Interviewer: What is the target, and where is the site?

Designer: It is a von Hippel-Lindau disease tumour suppressor beta domain-containing protein from Culicoidea, or possibly one domain of it. The site spans strands and loops, mixing aromatic, aliphatic and charged side chains.

Interviewer: The target sequence is: MEGDPNLKSEHAEIRSFVLFKNHTERTVDIYWVNYSSKFIHYSALAPAAQVPVNTYVTHPWVFIDKMTGERMLVSGKPVYYPEPWYTNIDSNGKLNRIEVRIHYPLRSLKDICTWKVFSSLQQKHNFLELEIPRTLVVDLRSCYNLYLMSNKLAK

The starting minibinder, 64 residues long, is: MIKFKFKFTKEQEELVEKAYQYLEETNEDEEFIEEILEDMTDDMNKEEFINQIIDFLKYVGLIQ

Folding the sequences together gives this model.
Amino acid sequence: MEGDPNLKSEHAEIRSFVLFKNHTERTVDIYWVNYSSKFIHYSALAPAAQVPVNTYVTHPWVFIDKMTGERMLVSGKPVYYPEPWYTNIDSNGKLNRIEVRIHYPLRSLKDICTWKVFSSLQQKHNFLELEIPRTLVVDLRSCYNLYLMSNKLAK
Amino acid sequence: MIKFKFKFTKEQEELVEKAYQYLEETNEDEEFIEEILEDMTDDMNKEEFINQIIDFLKYVGLIQ
């Protein structure tokens, strides 16, 4: 979660050479989380695109849907901590970049519907004007906060 | 041929040479191997570099 003071890069002792692969149908922004827990934009990946990155085991990365602000997942987790560079050696002893596949989160039907409602709003702050149960307003506020975050990071 | 900025002890030099030989023999892409090793030596001190070489050698079974 952004603003977590424990989510940050630490002094680097082990390199990691990764290949980020966007396995979603969305444009995904890739962020390096710096030593002050701030998300630093590195690249945007179109659907099916990939980018090689030279990084460190102690440097976390996060992945955000460019349009909605939703957090994408790697191996089911919203934060990727790189693995040591030497851990991806194939059966022939050949060293390869560590493949890091970015996926959409698995969602309940409620979550899918919540995002569809939010996405259909012509002005995103209008979720407050909907005549719906309080628990659904809370869910839409979460979508709105992610949307605001995405716009701020894109700037 | 990779030129290291560090002055290694004899033991350290043997470790680095063993790792380099393994990588060269198992990877036909010499440019990738050079990129990896140069990147490591540019951003880290000698002790950190040697520790990674040791970790690598243990991982592939070339040392205990």
């Amino acid at each position: 979660m952004e603003g977590d003071p424990n989510l940050k890069s630490e002094h680097a002792e082990i390199r990691s050479f990764v290949l980020f692969k966007n396995h979603t149908e969305r444009t995904v922004d890739i962020y390096w989380v710096n030593y002050s827990s701030k998300f630093i934009h590195y690249s945007a990946l179109a659907p099916a695109a990939q980018v090689p990155v030279n990084t460190y085991v102690t440097h976390p990365w996060v992945f955000i849907d460019k349009m909605t602000g939703e957090r994408m997942l790697v191996s089911g987790k919203p934060v990727y901590y790189p693995e040591p560079w030497y851990t991806n050696i194939d059966s022939n002893g050949k060293l390869n970049r560590i493949e890091v596949r970015i996926h959409y989160p698995l969602r309940s039907l409620k979550d899918i519907c919540t995002w569809k409602v939010f996405s259909s709003l012509q002005q995103k702050h209008n979720f407050l004007e909907l005549e719906i149960p309080r628990t659904l307003v809370v869910d839409l506020r979460s979508c709105y906060n992610l949307y605001l975050m995405s716009n701020k990071l894109a700037k | 041929m990779i030129k290291f900025k560090f002055k290694f002890t004899k033991e350290q030099e043997e470790l680095v040479e063993k790792a380099y030989q393994y990588l060269e023999e198992t990877n036909e892409d010499e440019e990738f191997i050079e990129e990896i090793l140069e990147d490591m030596t540019d951003d880290m001190n000698k002790e950190e570099f040697i520790n990674q070489i040791i970790d690598f050698l243990k991982y592939v079974g070339l040392i205990q």

What are the answers based on?

Designer: Every structure and every shift in binding is computed by a model, not measured. Each mutant is compared with the working design, meaning the best so far.

Interviewer: What does the binder change I36V do to binding?

Designer: Predicted binding is about the same. Ile36, in helix 2, rests against the target's Phe17 and Trp85. The smaller valine keeps both contacts and adds target Leu95, so the patch seems to accept either hydrophobic residue. Isoleucine stays.

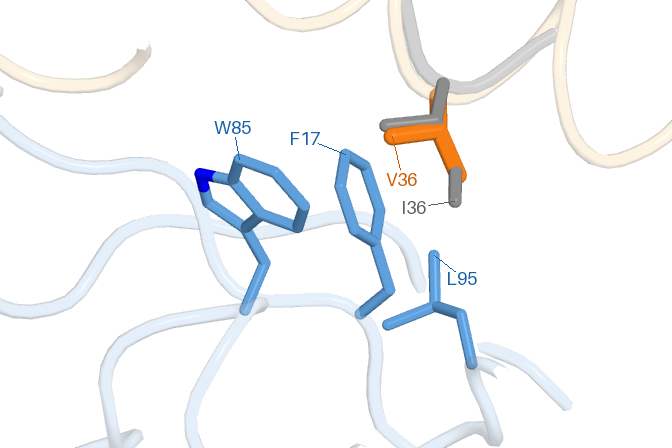
I36V beside target Phe17, Trp85 and Leu95, with the old side chain gray, the new one orange and target residues blue. Throughout, dashed lines are the polar contacts of just the one model drawn; only those that persist from model to model count as bonds in the text.

Interviewer: Does Q52Y favour or disfavour binding?

Designer: It strongly disfavours binding in the model. Gln52, in helix 3, hydrogen-bonds to the target's Trp85 and the backbone of its Glu13 and Arg15, while touching its Ile14. The mutant cannot be placed reliably; a rigid ring is probably too bulky for that network.

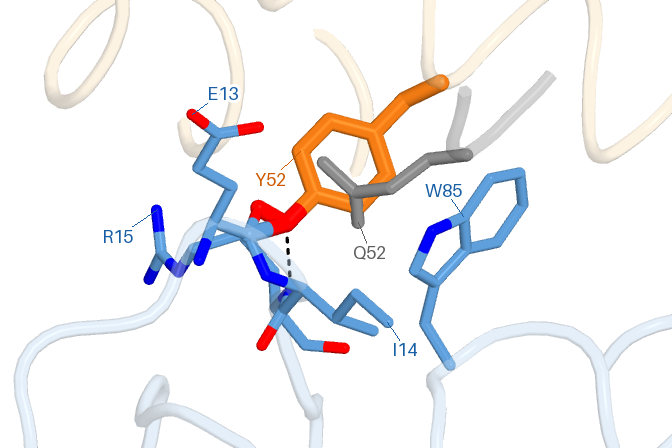
Q52Y with target Glu13, Ile14, Arg15 and Trp85.

Interviewer: Is T26L a neutral change?

Designer: No, it is predicted to be very detrimental. Thr26, in helix 1, lies against target Gly93 and hydrogen-bonds to its backbone. Leucine gives no dependable pose, perhaps because a larger, nonpolar side chain fits poorly so near that loop.

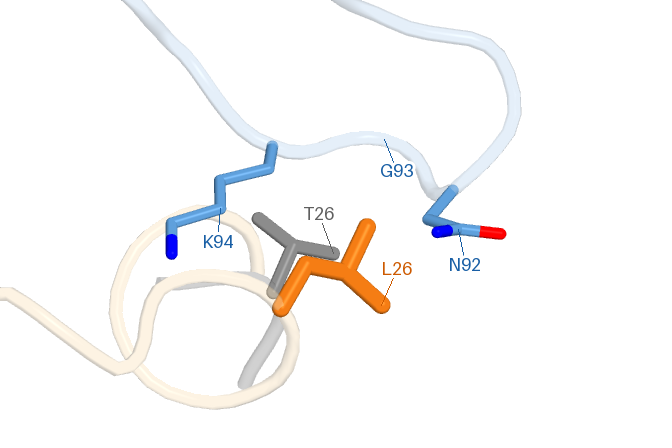
T26L with target Asn92, Gly93 and Lys94.

Interviewer: Weaker or stronger with F32M?

Designer: Much weaker, by prediction. Phe32, in helix 2, lies against target Arg97, and aromatic faces pair well with arginine. The mutant's placement is uncertain, but flexible methionine plausibly cannot replace the flat ring.

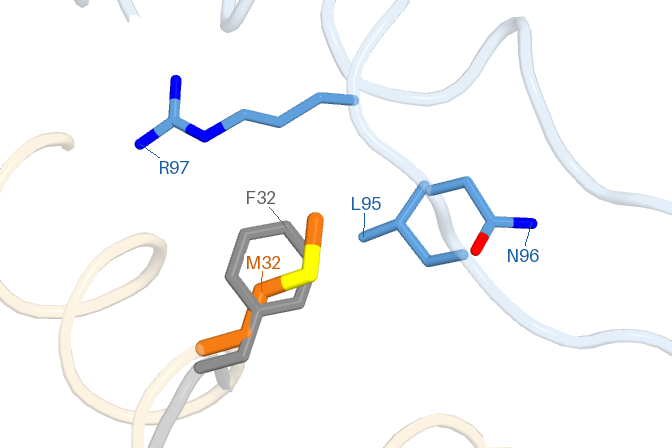
F32M with target Leu95, Asn96 and Arg97.

Interviewer: What consequence does E35P have?

Designer: Modelled binding becomes weaker. Glu35, in helix 2, forms a salt bridge with target Arg97. No trustworthy pose emerges with proline, which removes the charge and may also distort the helix.

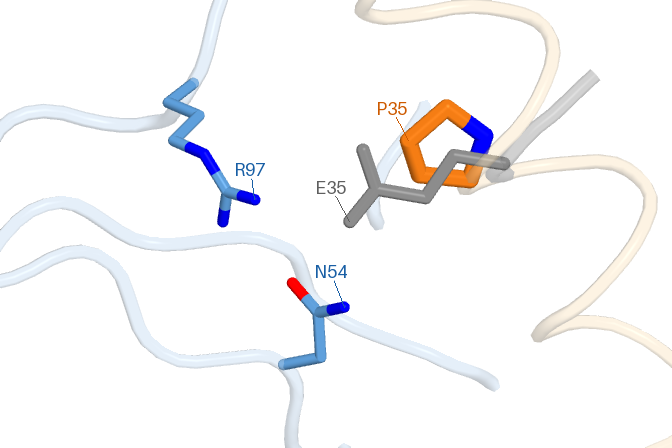
E35P with target Asn54 and Arg97.

Interviewer: Does Q52V help or hinder binding?

Designer: It is predicted to hinder it greatly, leaving the pose unresolved. Valine is short and has no polar side-chain group, so it presumably forfeits glutamine's hydrogen bonds to the target's backbone and Trp85.

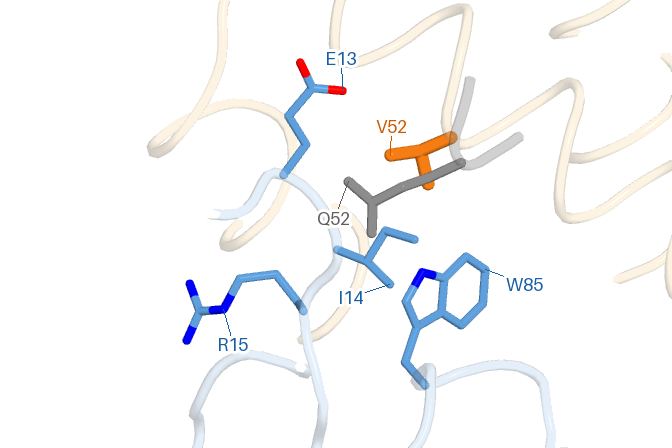
Q52V with target Glu13, Ile14, Arg15 and Trp85.

Interviewer: Is F32T neutral as far as binding goes?

Designer: No, computed binding is far worse, with no reliable placement. Like methionine, threonine removes the ring that meets target Arg97, which suggests that this position needs a broad aromatic surface.

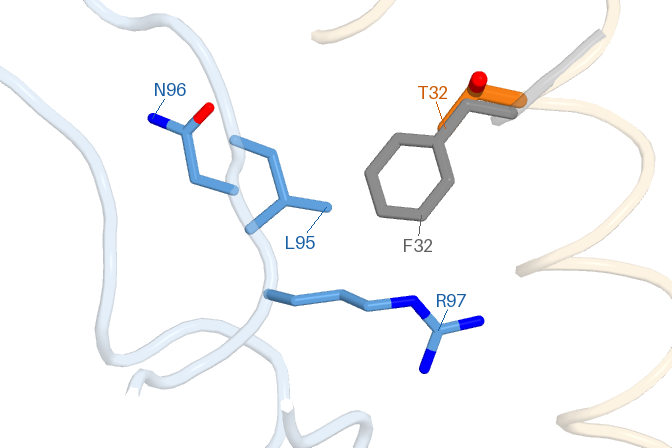
F32T laid onto the earlier design's pose, with target Leu95, Asn96 and Arg97.

Interviewer: Is the binder weaker or stronger with Q52E?

Designer: Far weaker in the model, and its position is uncertain. Glutamate has nearly glutamine's shape, but its side chain cannot donate a hydrogen bond to the target backbone, and it brings negative charge near target Glu13. Either could matter.

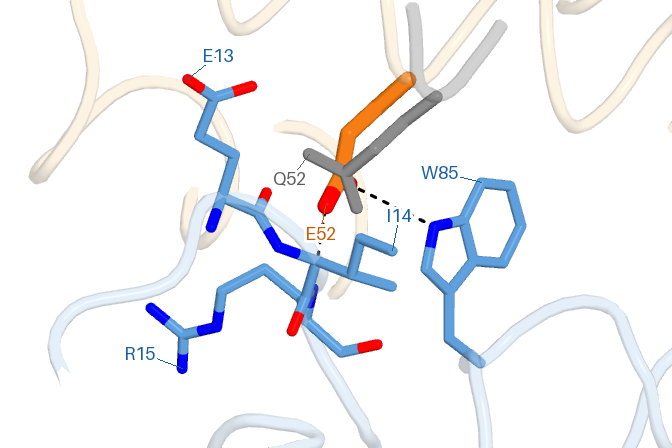
Q52E with target Glu13, Ile14, Arg15 and Trp85.

Interviewer: How does I36E affect binding?

Designer: Predicted binding becomes much weaker, and no convincing pose remains. Valine is tolerated here, so the likely problem is burying a charge against the target's Phe17 and Trp85.

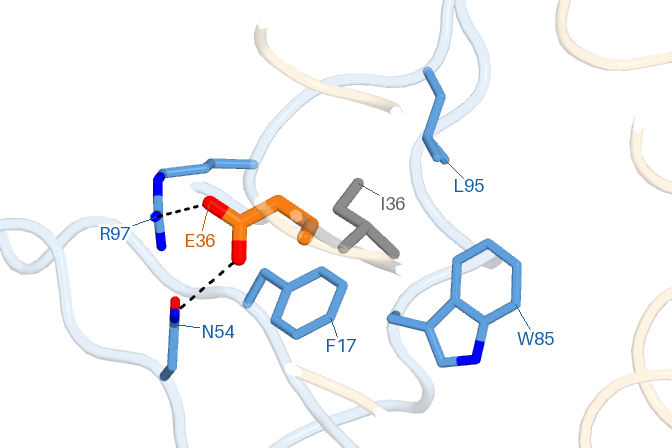
I36E with target Phe17, Asn54, Trp85, Leu95 and Arg97.

Interviewer: Does N27D favour or disfavour binding?

Designer: Neither, according to the model. Asn27, in the loop after helix 1, touches target Lys94 and Leu95 and hydrogen-bonds to the latter's backbone. Aspartate keeps only the lysine contact, where opposite charges may offset the losses. The starting sequence is still the working design.

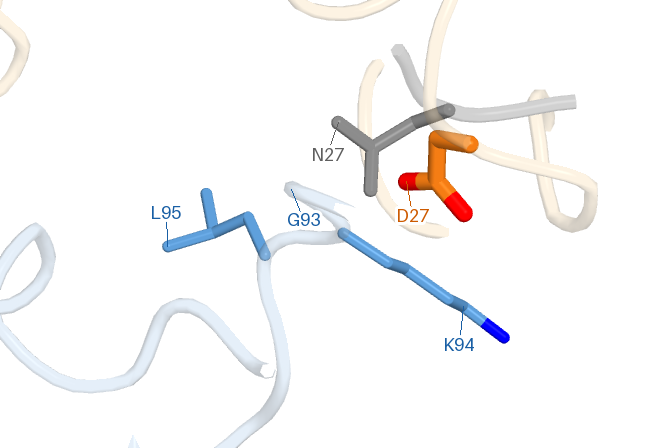
N27D with target Gly93, Lys94 and Leu95.

Interviewer: Is Y59H a neutral change?

Designer: No, it is predicted to be highly beneficial, and it enters the working design. Tyr59, in helix 3, touches target Tyr86, Thr87 and Ile89 and hydrogen-bonds to the Thr87 backbone. Histidine gives up Ile89 and bonds to the Tyr86 backbone instead. Elsewhere, binder Tyr22 gains a hydrogen bond to the backbone of target Gly93, so the smaller ring may let the whole binder settle better.

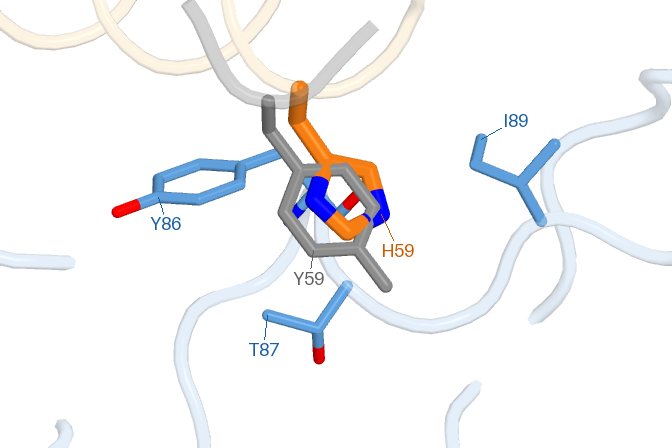
Y59H with target Tyr86, Thr87 and Ile89.

Interviewer: Weaker or stronger with H59D?

Designer: Much weaker is the prediction, without a dependable pose. Aspartate is charged and lacks a ring to lay against target Tyr86 and Thr87, so simply being smaller than tyrosine seems insufficient. His59 stays.

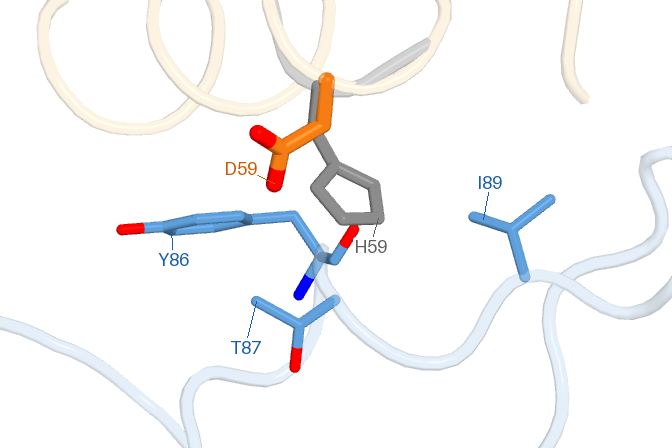
H59D with target Tyr86, Thr87 and Ile89.

Interviewer: What does N27G do to binding?

Designer: Computed binding weakens, so Asn27 stays. Glycine only grazes target Lys94 and loses the hydrogen bond to the target's Leu95 backbone. Binder His59 also loses its backbone hydrogen bond to the target. Since aspartate gives up the Leu95 bond harmlessly, reduced packing or a floppier loop is the likelier cause.

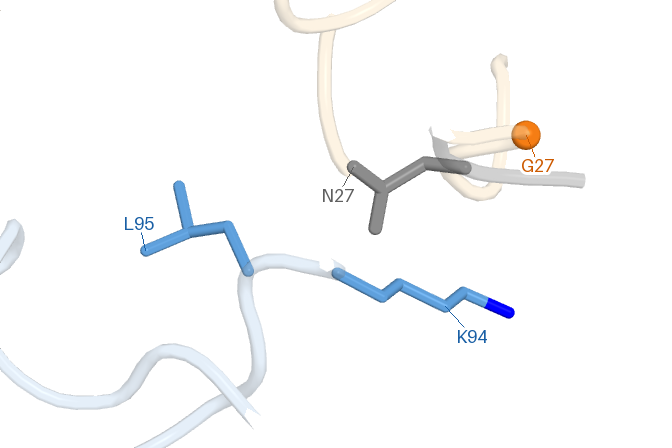
N27G with target Lys94 and Leu95.

Interviewer: Does Q52N work for or against binding?

Designer: Against it, in the prediction, so Gln52 stays. Asparagine keeps the same hydrogen bonds and the contact with target Ile14, so local contacts do not explain the drop. Elsewhere some contacts form, but hydrogen bonds from binder Tyr22 to target Gly93 and binder Asp43 to target Tyr56 disappear. Perhaps the shorter amide shifts the binder.

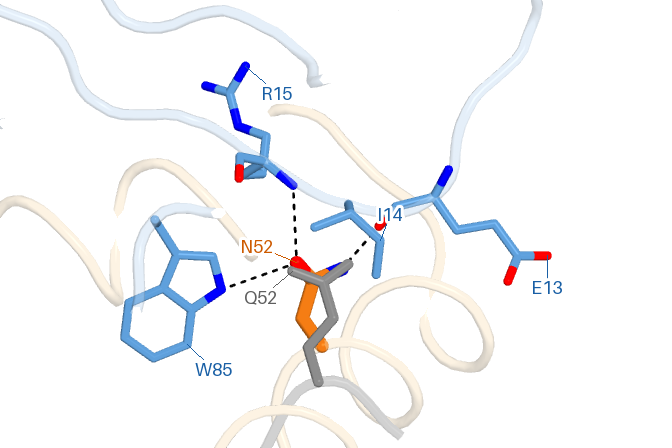
Q52N with target Glu13, Ile14, Arg15 and Trp85.

Interviewer: Is E28T neutral for binding?

Designer: No, the modelled benefit is large, and it joins Y59H in the working design. The binder's loop residue Glu28 has no lasting contact with the target. Threonine nestles against target Leu95 and hydrogen-bonds to its backbone, while binder Asn27 lets go of that loop. Binder Phe32 gains packing against target Phe17, as does binder Gln52 against target Trp85. A compact residue offering both a hydroxyl and a methyl may anchor the loop better.

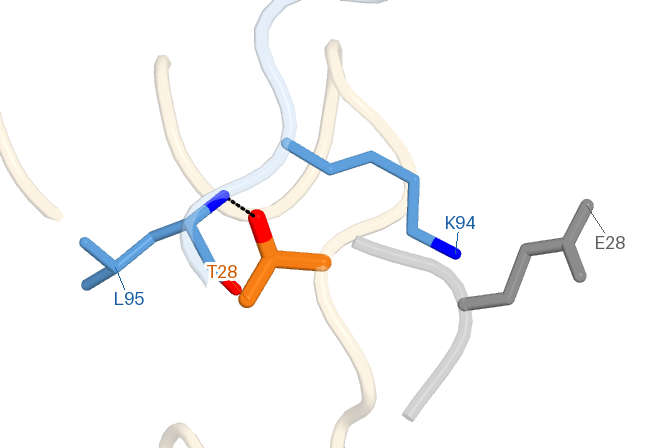
E28T with the old binder laid onto the new pose, beside target Lys94 and Leu95.

Interviewer: Weaker or stronger with T26I?

Designer: Far weaker, as modelled, so Thr26 stays. Threonine now touches target Gly93 and Lys94, whereas isoleucine meets only Gly93. Binder Tyr22 and Gln52 lose their hydrogen bonds to the backbone of target Gly93 and Arg15, respectively. As with leucine, extra nonpolar bulk may push the binder out of position.

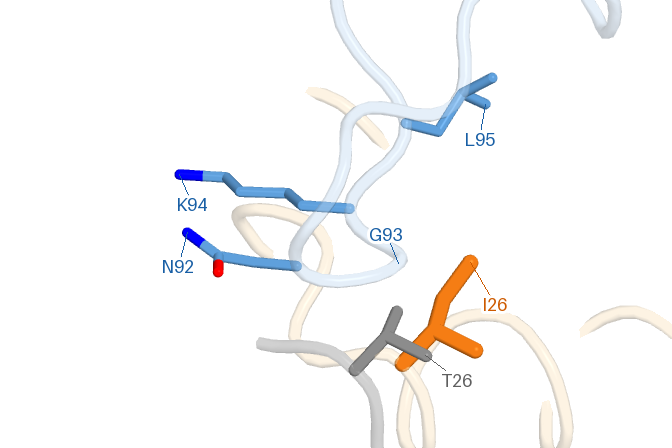
T26I with target Asn92, Gly93, Lys94 and Leu95.

Interviewer: Which design is best overall?

Designer: The one carrying Y59H and E28T, which is predicted to bind far better than the start. Its sequence is: MIKFKFKFTKEQEELVEKAYQYLEETNTDEEFIEEILEDMTDDMNKEEFINQIIDFLKHVGLIQ

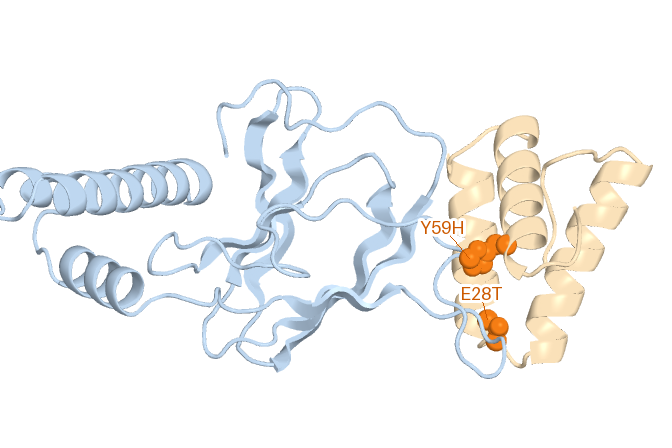
The whole final complex, with the target pale blue, the binder pale orange and the side chains from E28T and Y59H as orange spheres.

Interviewer: What does this target want from a binder?

Designer: The predictions favour hydrophobic cover for the target's Phe17 and Trp85, supplied by binder Met40 and isoleucine or valine at 36, with binder Phe32 also reaching target Arg97. Alongside, binder Glu35 and Asp39 form salt bridges with target Arg97 and Arg15, though no mutant probes positions 39 or 40.

They also favour closely fitted polar residues along the target's loops: glutamine at binder position 52 for its amide and reach, threonines at 26 and 28 beside target Gly93 to Leu95, and histidine at 59 against target Tyr86 and Thr87. They disfavour larger nonpolar residues at 26, glycine at 27, losing the ring at 32, proline at 35, shorter or bulkier replacements at 52, and negative charge at 36, 52 or 59.